# Reading a minibinder's interface with a Mog1p/PsbP-like protein

The target is a Mog1p/PsbP-like protein from Chloropicon.

Target sequence: MRSTAATSRSLRTASSGAARRSGLVGERSSARRHGSERGGALVPRAHEGEESNNRAMASEESDFTRRQALSLLAMSASATVAGGEAQAKIPAGYSAVKNVQKGYAFLYPFGWQEVSVDGAEVTVKDIIEPLESLSLEILPTNKESITEYGEVKPLANTLVKQVLVPPTQEGTVLSAEERENEGLKYYTIEYTAKAKNFTRHSLTVLGVQKGKLYTITTGANERRWPIMKDKLLFVAKSFTLL

Starting binder: MSKEERKELLSEFLAFLRKIWAARDEFIRKFEEAAGGGVSEEALERLYMEFDDFDIRLALMMFFYLLGAALDEESR

A model of the two together, with the target as the first chain:
């Protein structure tokens, strides 16, 4: 689709080293790209076997993000990979990740680069803004739904105040909501972590499927939130379990 | 372990995690102080994010494992 800038950016990512190095993480390496591959989307991963049939929509002015969100909501509603072939297209300004084998799909802002981080399923980072990044983790679970861990607002309060934000920073929950797509429930938590030198504004989405708990977190410096908000809200809504 | 004991273990983990975070942040504060103000804000942001990338993953894993166990009716 939309040329997926992703494709172009994969090239840049392949230039390699820089962003990964600035990320300075331990390595696993190479896979990311592979990750990937299948669903139809597209191409992200520069690797092999992908699916080509996924996809996104048109651009407009100040309402662009709202229309994109509505399109993604519909895409998420049919997001079990399936072919919702749909005419879902990757919107301008985003890259896509789809991994049918491991059961997830999501968008991230164009120009962020995938880096390898031990223990993380996917990590993507902007090369300029240190607080602009996304990470996906997959953990085993014996629960069948995220709701078995409790209601969204109490869980968000505990996560933000005691797990996601260090005690020397001030964590504030801005919203905690449940959404449903194709019979699966997701929790989305919006919060800030105020440190001495900066504040990060973050979104974490939680979901459970097939014995796995997925956590995806993205964010930006609070000073940049006005210009990143619509993109990152869209990214969070794009997260779909397959 | 009883369900109450599993809930207590979760609480103990959360208290332990807060001690780990406090020690990390004290190290970062000492690092910044030793550099005499020669560390840019961007560099501090990168450093905090590198620690967060590692520490938060471990914290989430242990938290959800212990919370899941504390919510189970039977001992695991």
């Amino acid at each position: 689709m939309r040329s997926t800038a992703a494709t172009s950016r994969s090239l840049r990512t392949a230039s390699s080293g820089a962003a990964r190095r600035s990320g300075l993480v331990g390595e696993r390496s190479s896979a990311r790209r592979h990750g990937s591959e299948r669903g139809g989307a597209l191409v992200p991963r520069a690797h092999e076997g992908e699916e080509s049939n996924n996809r996104a929509m048109a651009s407009e002015e100040s309402d662009f993000t709202r229309r994109q969100a509505l399109s993604l909501l519909a895409m998420s509603a049919s997001a079990t990979v399936a072919g919702g072939e749909a005419q879902a297209k990757i919107p301008a300004g985003y890259s896509a990740v789809k991994n049918v084998q491991k059961g997830y799909a999501f968008l991230y802002p164009f120009g962020w680069q995938e880096v390898s981080v031990d223990g993380a399923e996917v990590t993507v980072k902007d090369i300029i803004e240190p607080l602009e990044s996304l990470s996906l983790e997959i953990l085993p679970t014996n629960k069948e739904s995220i709701t078995e861990y409790g209601e969204v607002k109490p869980l968000a309060n505990t996560l933000v105040k005691q797990v996601l934000v260090p005690p020397t920073q001030e964590g504030t929950v801005l919203s905690a909501e449940e959404r449903e797509n194709e019979g699966l429930k997701y929790y989305t938590i919006e919060y800030t972590a105020k440190a001495k030198n900066f504040t990060r504004h973050s979104l974490t989405v939680l979901g459970v499927q097939k014995g796995k708990l997925y956590t995806i977190t993205t964010g930006a410096n609070e000073r940049r939130w006005p210009i990143m908000k619509d993109k990152l809200l869209f990214v969070a809504k794009s997260f779909t379990l397959l | 372990m009883s369900k109450e004991e599993r809930k207590e273990l979760l609480s103990e983990f959360l208290a332990f995690l807060r001690k780990i975070w406090a020690a990390r942040d004290e190290f970062i504060r000492k690092f910044e102080e030793a550099a005499g103000g020669g560390v840019s804000e961007e560099a501090l942001e990168r450093l905090y994010m590198e620690f967060d990338d590692f520490d938060i993953r471990l914290a989430l894993m242990m938290f959800f494992y212990l919370l899941g166990a504390a919510l189970d009716e039977e001992s695991r």

All structures here are computer models, and every effect on binding is predicted from them rather than measured.

## 1. R24K/R46M

The starting binder is our first template. Arg24, in its first helix, grazes target Pro166, while Arg46, in its second, rests against target Pro130.

Predicted affinity falls. The binder shifts, Met46 keeps the proline contact, and Lys24 finds no lasting partner. Either replacement could be responsible.

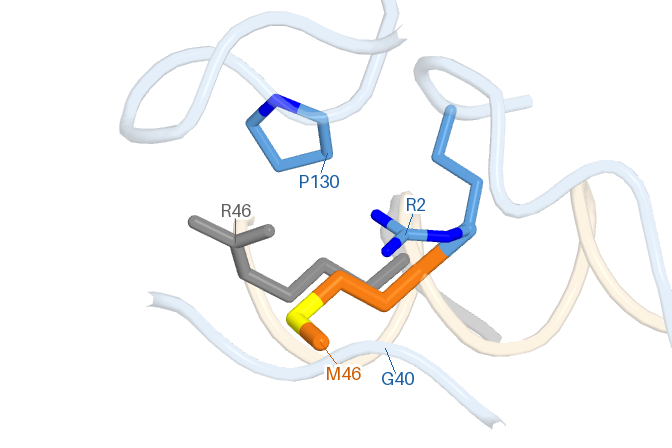
R46M near target Pro130, with the old binder overlaid on the new pose; old side chains are gray, new ones orange and target residues blue. Each close-up shows one of several predicted models, with close polar atoms joined by dashes; the description keeps to bonds found in a majority of the models.

## 2. D25N

Binder Asp25, in the first helix, lies against target Thr168 and hydrogen-bonds to it.

Predicted binding is weaker. Asn25 keeps both interactions in a shifted pose, so the contacts offer no clear explanation. A charged carboxylate may accept the hydrogen bond better than a neutral amide.

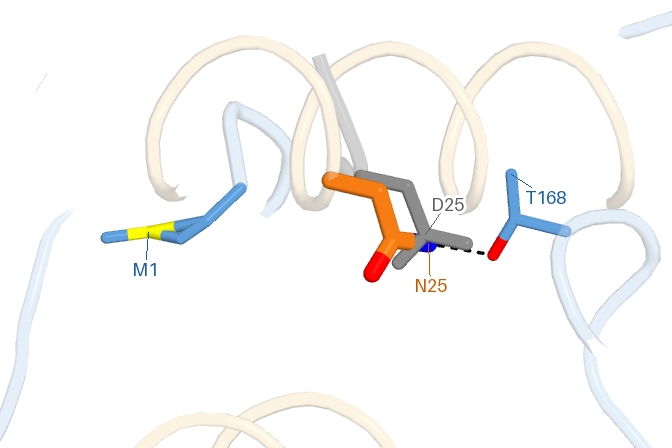
D25N beside target Thr168, with the old binder overlaid on the new pose.

## 3. D25G/F64L

Asp25 is replaced again, together with second-helix Phe64, whose ring nestles among target Tyr149, Leu159, Leu206 and Leu213.

By the model, this mutant is far less likely to bind, and it cannot be placed reliably on the target. Glycine removes a hydrogen-bonding side chain and tends to loosen helices, while leucine may underfill the hydrophobic pocket. Their effects cannot be separated.

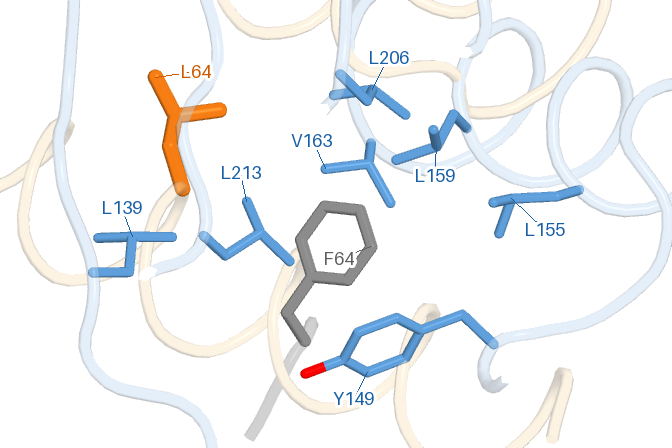
F64L overlaid on the earlier pose, among target Tyr149, Leu159, Leu206 and Leu213.

## 4. R57M

Arg57, midway along the binder's second helix, lies across target Gly119, Ala120 and Glu137.

Predicted affinity falls sharply. Met57 touches the same residues, though the pose moves. Methionine lacks arginine's hydrogen-bond donors, which might matter beside a glutamate and loop backbone, but the contacts alone do not account for the drop.

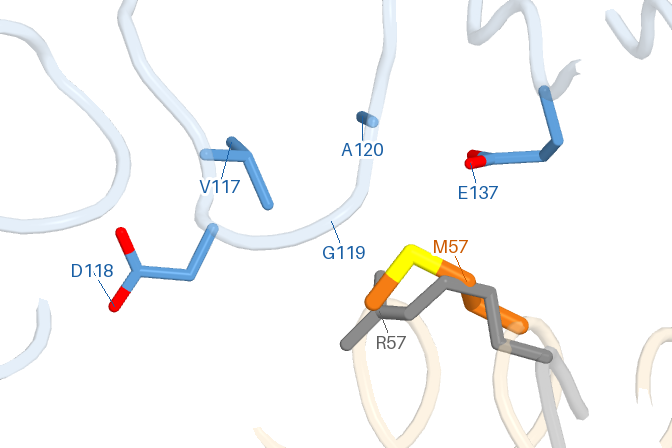
R57M with target Gly119, Ala120 and Glu137.

## 5. Y48T/E50K

In the second helix, Tyr48 leans on target Phe198, and Glu50 forms a salt bridge with target Lys125.

The pair is predicted to impair binding. Thr48 still reaches Phe198, but Lys50 has no consistent contact. The cost could come from the smaller side chain at 48, the lost salt bridge, or both.

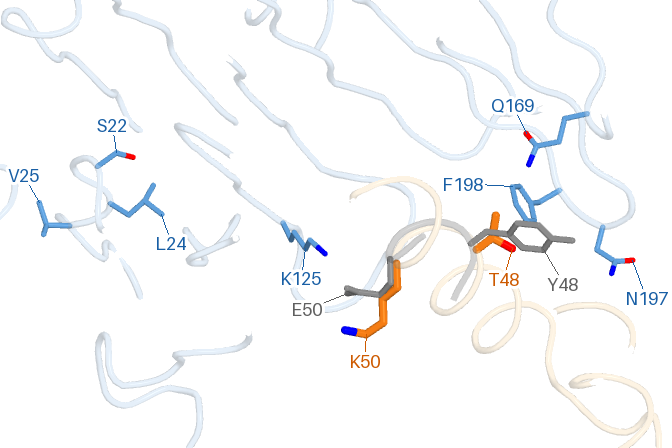
Y48T/E50K with target Phe198 and Lys125.

## 6. F64Y

This replacement adds a hydroxyl to binder Phe64, the ring surrounded by target Tyr149, Leu159, Leu206 and Leu213.

It is predicted to destabilize the complex severely, and the model settles on no trustworthy arrangement. The pocket probably has neither room nor a suitable partner for a buried hydroxyl.

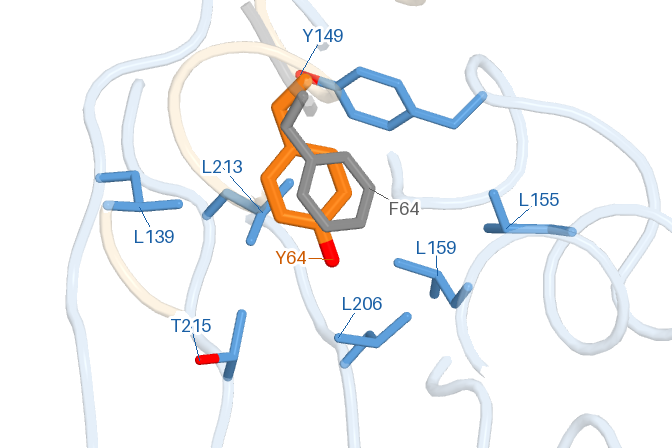
F64Y overlaid on the earlier pose, with target Tyr149, Leu159, Leu206 and Leu213.

## 7. G38D/D53E

Gly38 sits in the loop between the binder's helices, with no regular target contact. Asp53, in the second helix, pairs with target Lys125.

Predicted affinity rises, and this mutant becomes the template. Glu53 retains the salt bridge, Asp38 stays off the interface, and the pose adjusts so that binder Arg46 hydrogen-bonds to the backbone of target Ile128. Glutamate's longer reach may let the helix sit better, although the loop replacement could also contribute.

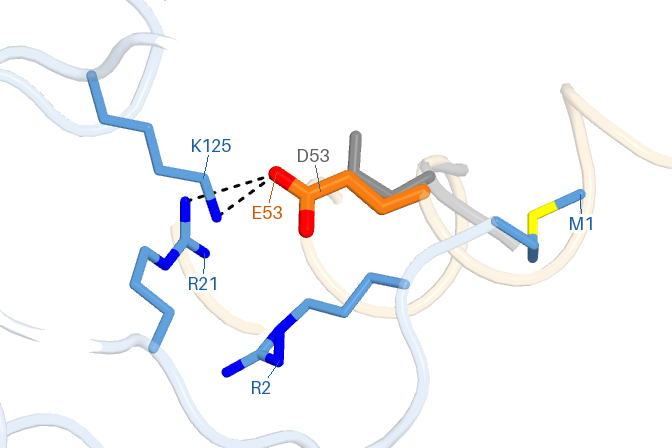
D53E with target Lys125.

## 8. E45D/R57Q

Binder Glu45, in the second helix, touches target Pro130, Leu131 and Phe198 and hydrogen-bonds to Asn221, despite the like charge of nearby Glu129. Arg57 now forms a salt bridge with target Glu137 and a hydrogen bond to the Gly119 backbone.

The mutant is less likely to bind, by the model. Asp45 loses its hold, and binder Glu42, Arg46 and Tyr48 shed contacts as the pose shifts. Gln57 bonds to the backbones of target Gly119 and Ser10 but leaves Glu137. Aspartate may be too short for this site, though both positions give something up.

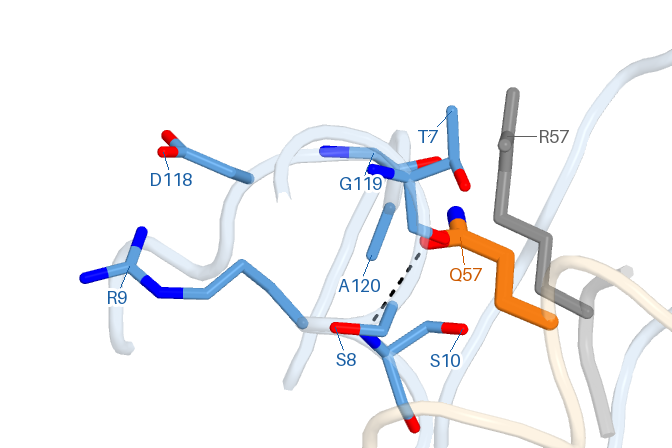
E45D/R57Q, seen at position 57 near target Ser10 and Gly119.

## 9. R24F/G68A

Binder Arg24 rests on target Pro166 in this template. Gly68, late in the second helix, hydrogen-bonds through its backbone to target Lys143.

Predicted binding is much weaker, and the binder adopts a different pose. Phe24 has no stable partner, while Ala68 only brushes target Asn142, Lys143 and Tyr149. Even a methyl group might obstruct the close approach that glycine allows, but the lost proline contact is another candidate.

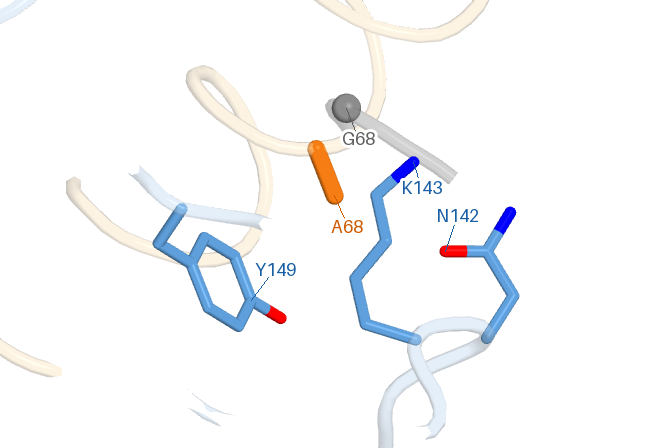
G68A near target Asn142, Lys143 and Tyr149, with the old binder overlaid on the new pose.

## 10. W21Y

Trp21, in the binder's first helix, lies against target Pro166 and Pro167.

The replacement is predicted to stabilize the complex, so it joins the template. Tyr21 keeps both proline contacts and adds a hydrogen bond to the backbone of target Val163. That bond plausibly outweighs binder Leu60 slipping away from target Val163 and Leu164. Unlike at position 64, a hydroxyl here finds a partner.

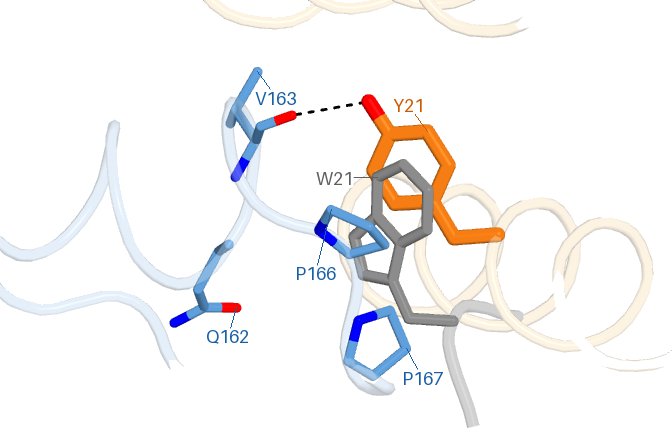
W21Y with target Val163, Pro166 and Pro167.

## 11. L44R/I56R

Both positions are in the second helix, where Leu44 touches target Asn197 and Ile56 touches target Leu164.

Predicted binding is stronger, and both arginines carry forward. Arg44 stays against Asn197, while Arg56 lies against target Glu137, which binder Arg57 leaves. In the shifted pose, binder Tyr48 gains target Leu131 and Gln169, and Phe64 gains Leu155.

A positive charge beside Glu137 may help despite nearby target Arg200, as may the added packing. Neither replacement can take sole credit.

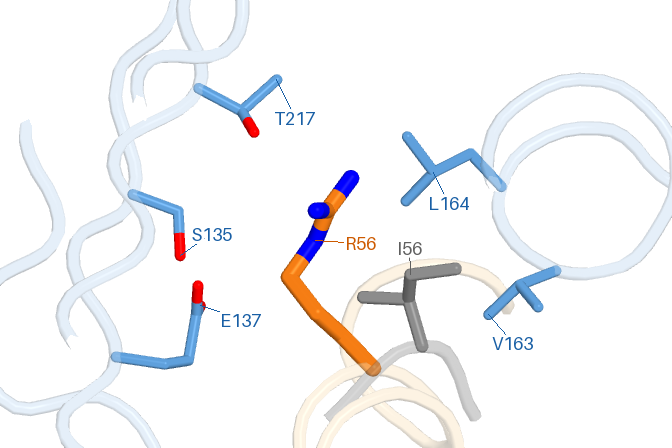
L44R/I56R, seen at position 56 with target Glu137 and Leu164.

## 12. R57Y

Binder Arg57 now lies on target Gly119 and Leu139 and hydrogen-bonds to the Ile138 backbone.

Predicted affinity is essentially unchanged, and the template stays. Tyr57 lacks that bond but covers Gly119, Glu137 and Leu139, while binder Phe64 loses target Leu155. A positive charge at 57 thus seems dispensable in this template. Tyrosine may offer breadth and polarity that methionine lacked, though the surroundings have also changed.

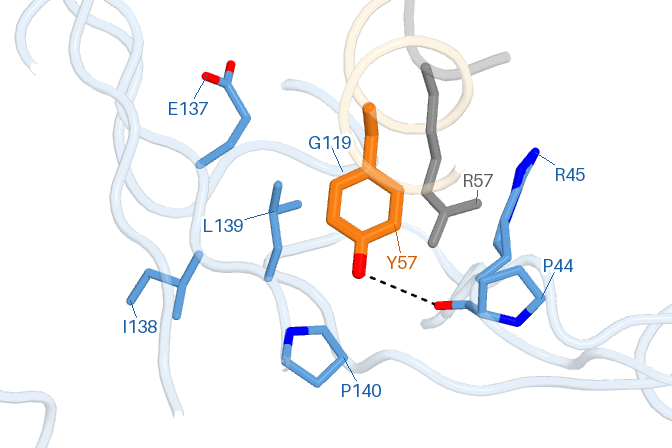
R57Y with target Gly119, Glu137, Ile138 and Leu139.

## 13. F27E

Phe27, in the first helix, makes no sustained contact with the target.

Predicted binding holds about level, so the replacement is not kept. Glu27 is also off the interface, which probably explains the tolerance. Elsewhere, binder Arg56 gains target Thr217 and Arg57 regains Glu137, while Arg46 loses its bond to Ile128.

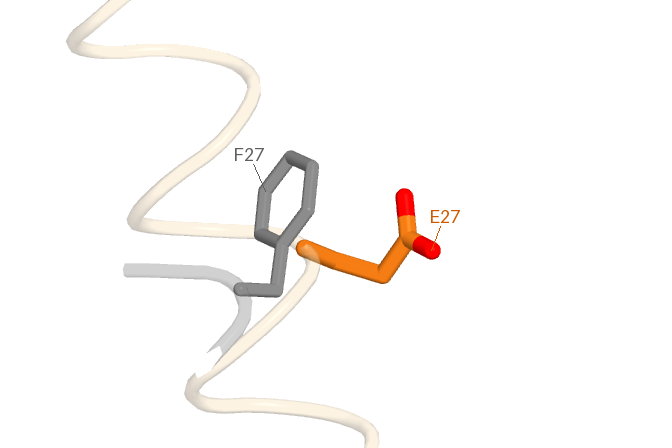
F27E, with no target residue near enough to draw.

## 14. Y48V/L71K

Binder Tyr48 spans target Leu131, Gln169 and Phe198. Leu71, at the end of the second helix, sits against target Tyr149.

This pair is predicted to impair binding greatly. Val48 keeps only Phe198, and Lys71 merely skims target Asn142. As the binder shifts, its Leu17 and Arg18 lose contacts along target Lys161 to Val163. New polar bonds from binder Glu50, Asp52 and Glu53 apparently cannot make up for the packing lost at several sites.

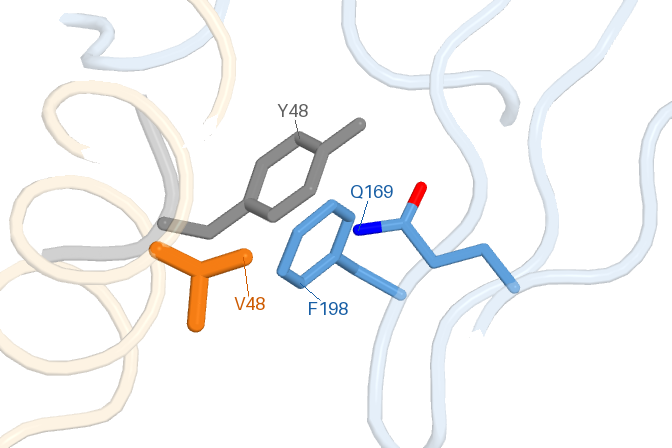
Y48V near target Gln169 and Phe198, with the old binder overlaid on the new pose.

## 15. E42I/A59Q

In the second helix, Glu42 touches target Pro130, and Ala59 just reaches target Val163.

Predicted affinity drops steeply. Ile42 still meets Pro130, and Gln59 lightly touches Val163 and Leu164, so little changes locally. However, the pose shifts, and binder Arg18 loses target Gln162 and its backbone bonds to Lys161 and Val165. The bulkier glutamine may push the binder off this stretch, but neither replacement is tested alone.

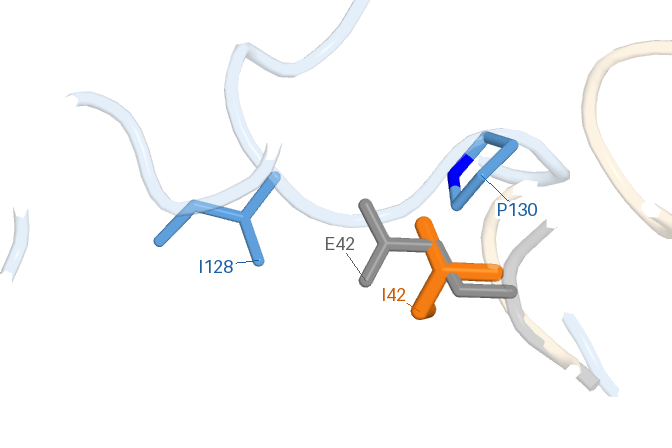
E42I near target Ile128 and Pro130, with the old binder overlaid on the new pose.

## 16. A23G/E50K

First-helix Ala23 has no persistent target contact. Binder Glu50, once salt-bridged to target Lys125, only grazes it in this template.

The mutant is about as likely to bind, by the model, and is not adopted. Gly23 remains off the interface, and Lys50 puts a like charge near Lys125. With the salt bridge already gone, there may be little to lose.

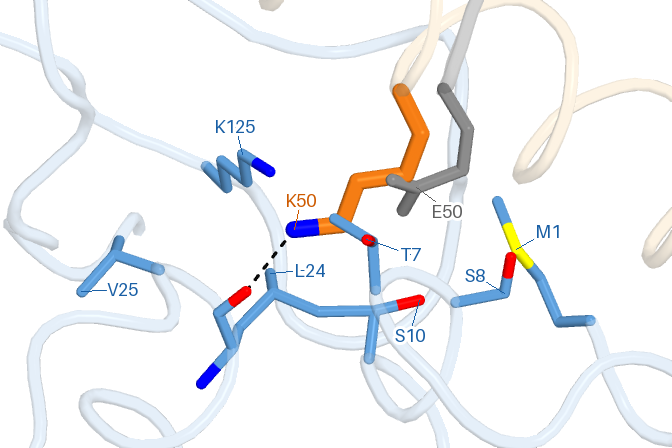
A23G/E50K, seen at position 50 with target Lys125.

## 17. E50K/F63V

The charge reversal at binder Glu50, beside target Lys125, now accompanies a replacement of second-helix Phe63, which covers target Leu155, Thr158, Leu159 and Val163.

Together they are predicted to destabilize the complex. Lys50 again sits near Lys125, and Val63 reaches only Val163. The pose shifts: binder Arg18 trades its backbone bonds for one to target Gln162, and Glu41 picks up target Phe198 and Asn221. Valine looks too small to cover this helical surface.

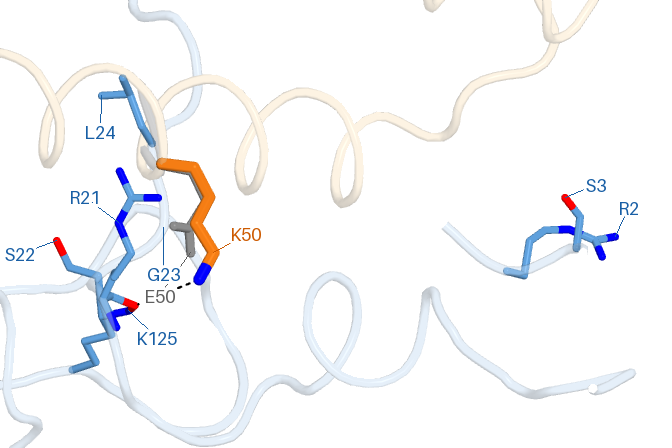
E50K/F63V, seen at position 50 with target Lys125.

## 18. E50K

Here the only residue replaced is binder Glu50, with its glancing contact to target Lys125.

Predicted affinity barely moves, and the template stands. Lys50 is tolerated near the like charge, perhaps because both flexible side chains can turn toward solvent. This points to F63V as the source of the previous mutant's loss.

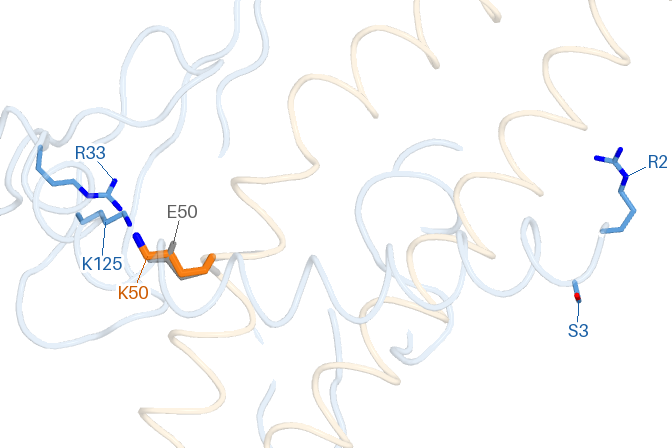
E50K with target Lys125.

## The best design

Mutant 11 is the best overall. It carries W21Y/G38D/L44R/D53E/I56R, and its predicted binding is far stronger than the starting binder's, with a confidently modelled interface.

Final binder: MSKEERKELLSEFLAFLRKIYAARDEFIRKFEEAAGGDVSEEARERLYMEFDEFDRRLALMMFFYLLGAALDEESR

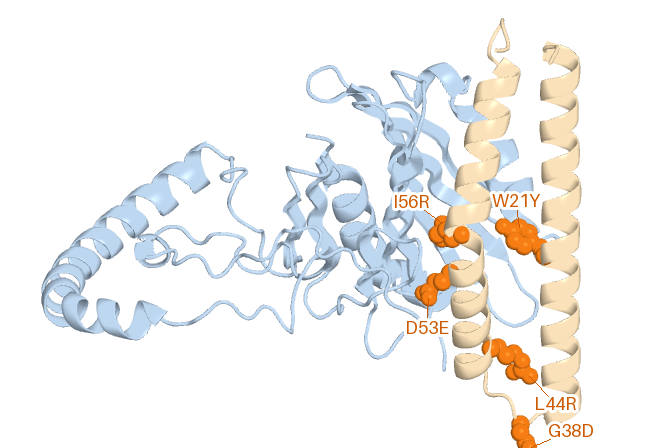
The final complex, with the target pale blue, the binder pale orange and side chains that differ from the start as orange spheres.

## What this target wants

The predictions favor phenylalanines at binder positions 63 and 64, the first covering the target helix from Leu155 to Val163 and the second filling the pocket of Tyr149, Leu159, Leu206 and Leu213. Nearby, the best design keeps Leu67 and Leu71 against target Tyr149, and Gly68 and Asp72 against target Lys143.

On the binder's first helix, they favor Tyr21, which combines proline packing with a backbone hydrogen bond, and Asp25 beside target Thr168. Binder Arg18 also bonds to the target backbone, and several mutants with weaker predicted binding lose those bonds.

Along the second helix, the favored pattern has Glu45 reaching target Asn221, a large aromatic at 48 against Phe198, Glu53 paired with Lys125, and arginines at 44 and 56, though the evidence for these comes from paired replacements. Position 57 accepts arginine or tyrosine, and positions 23, 27 and 50 appear permissive in the final template.

The clearest things to avoid, by the model, are a hydroxyl at 64, a small side chain at 63, asparagine at 25 and methionine at 57. Shortening 45 or 48, enlarging 59 or 68, and putting a charge at 71 are also suspect, although each is seen only alongside another replacement.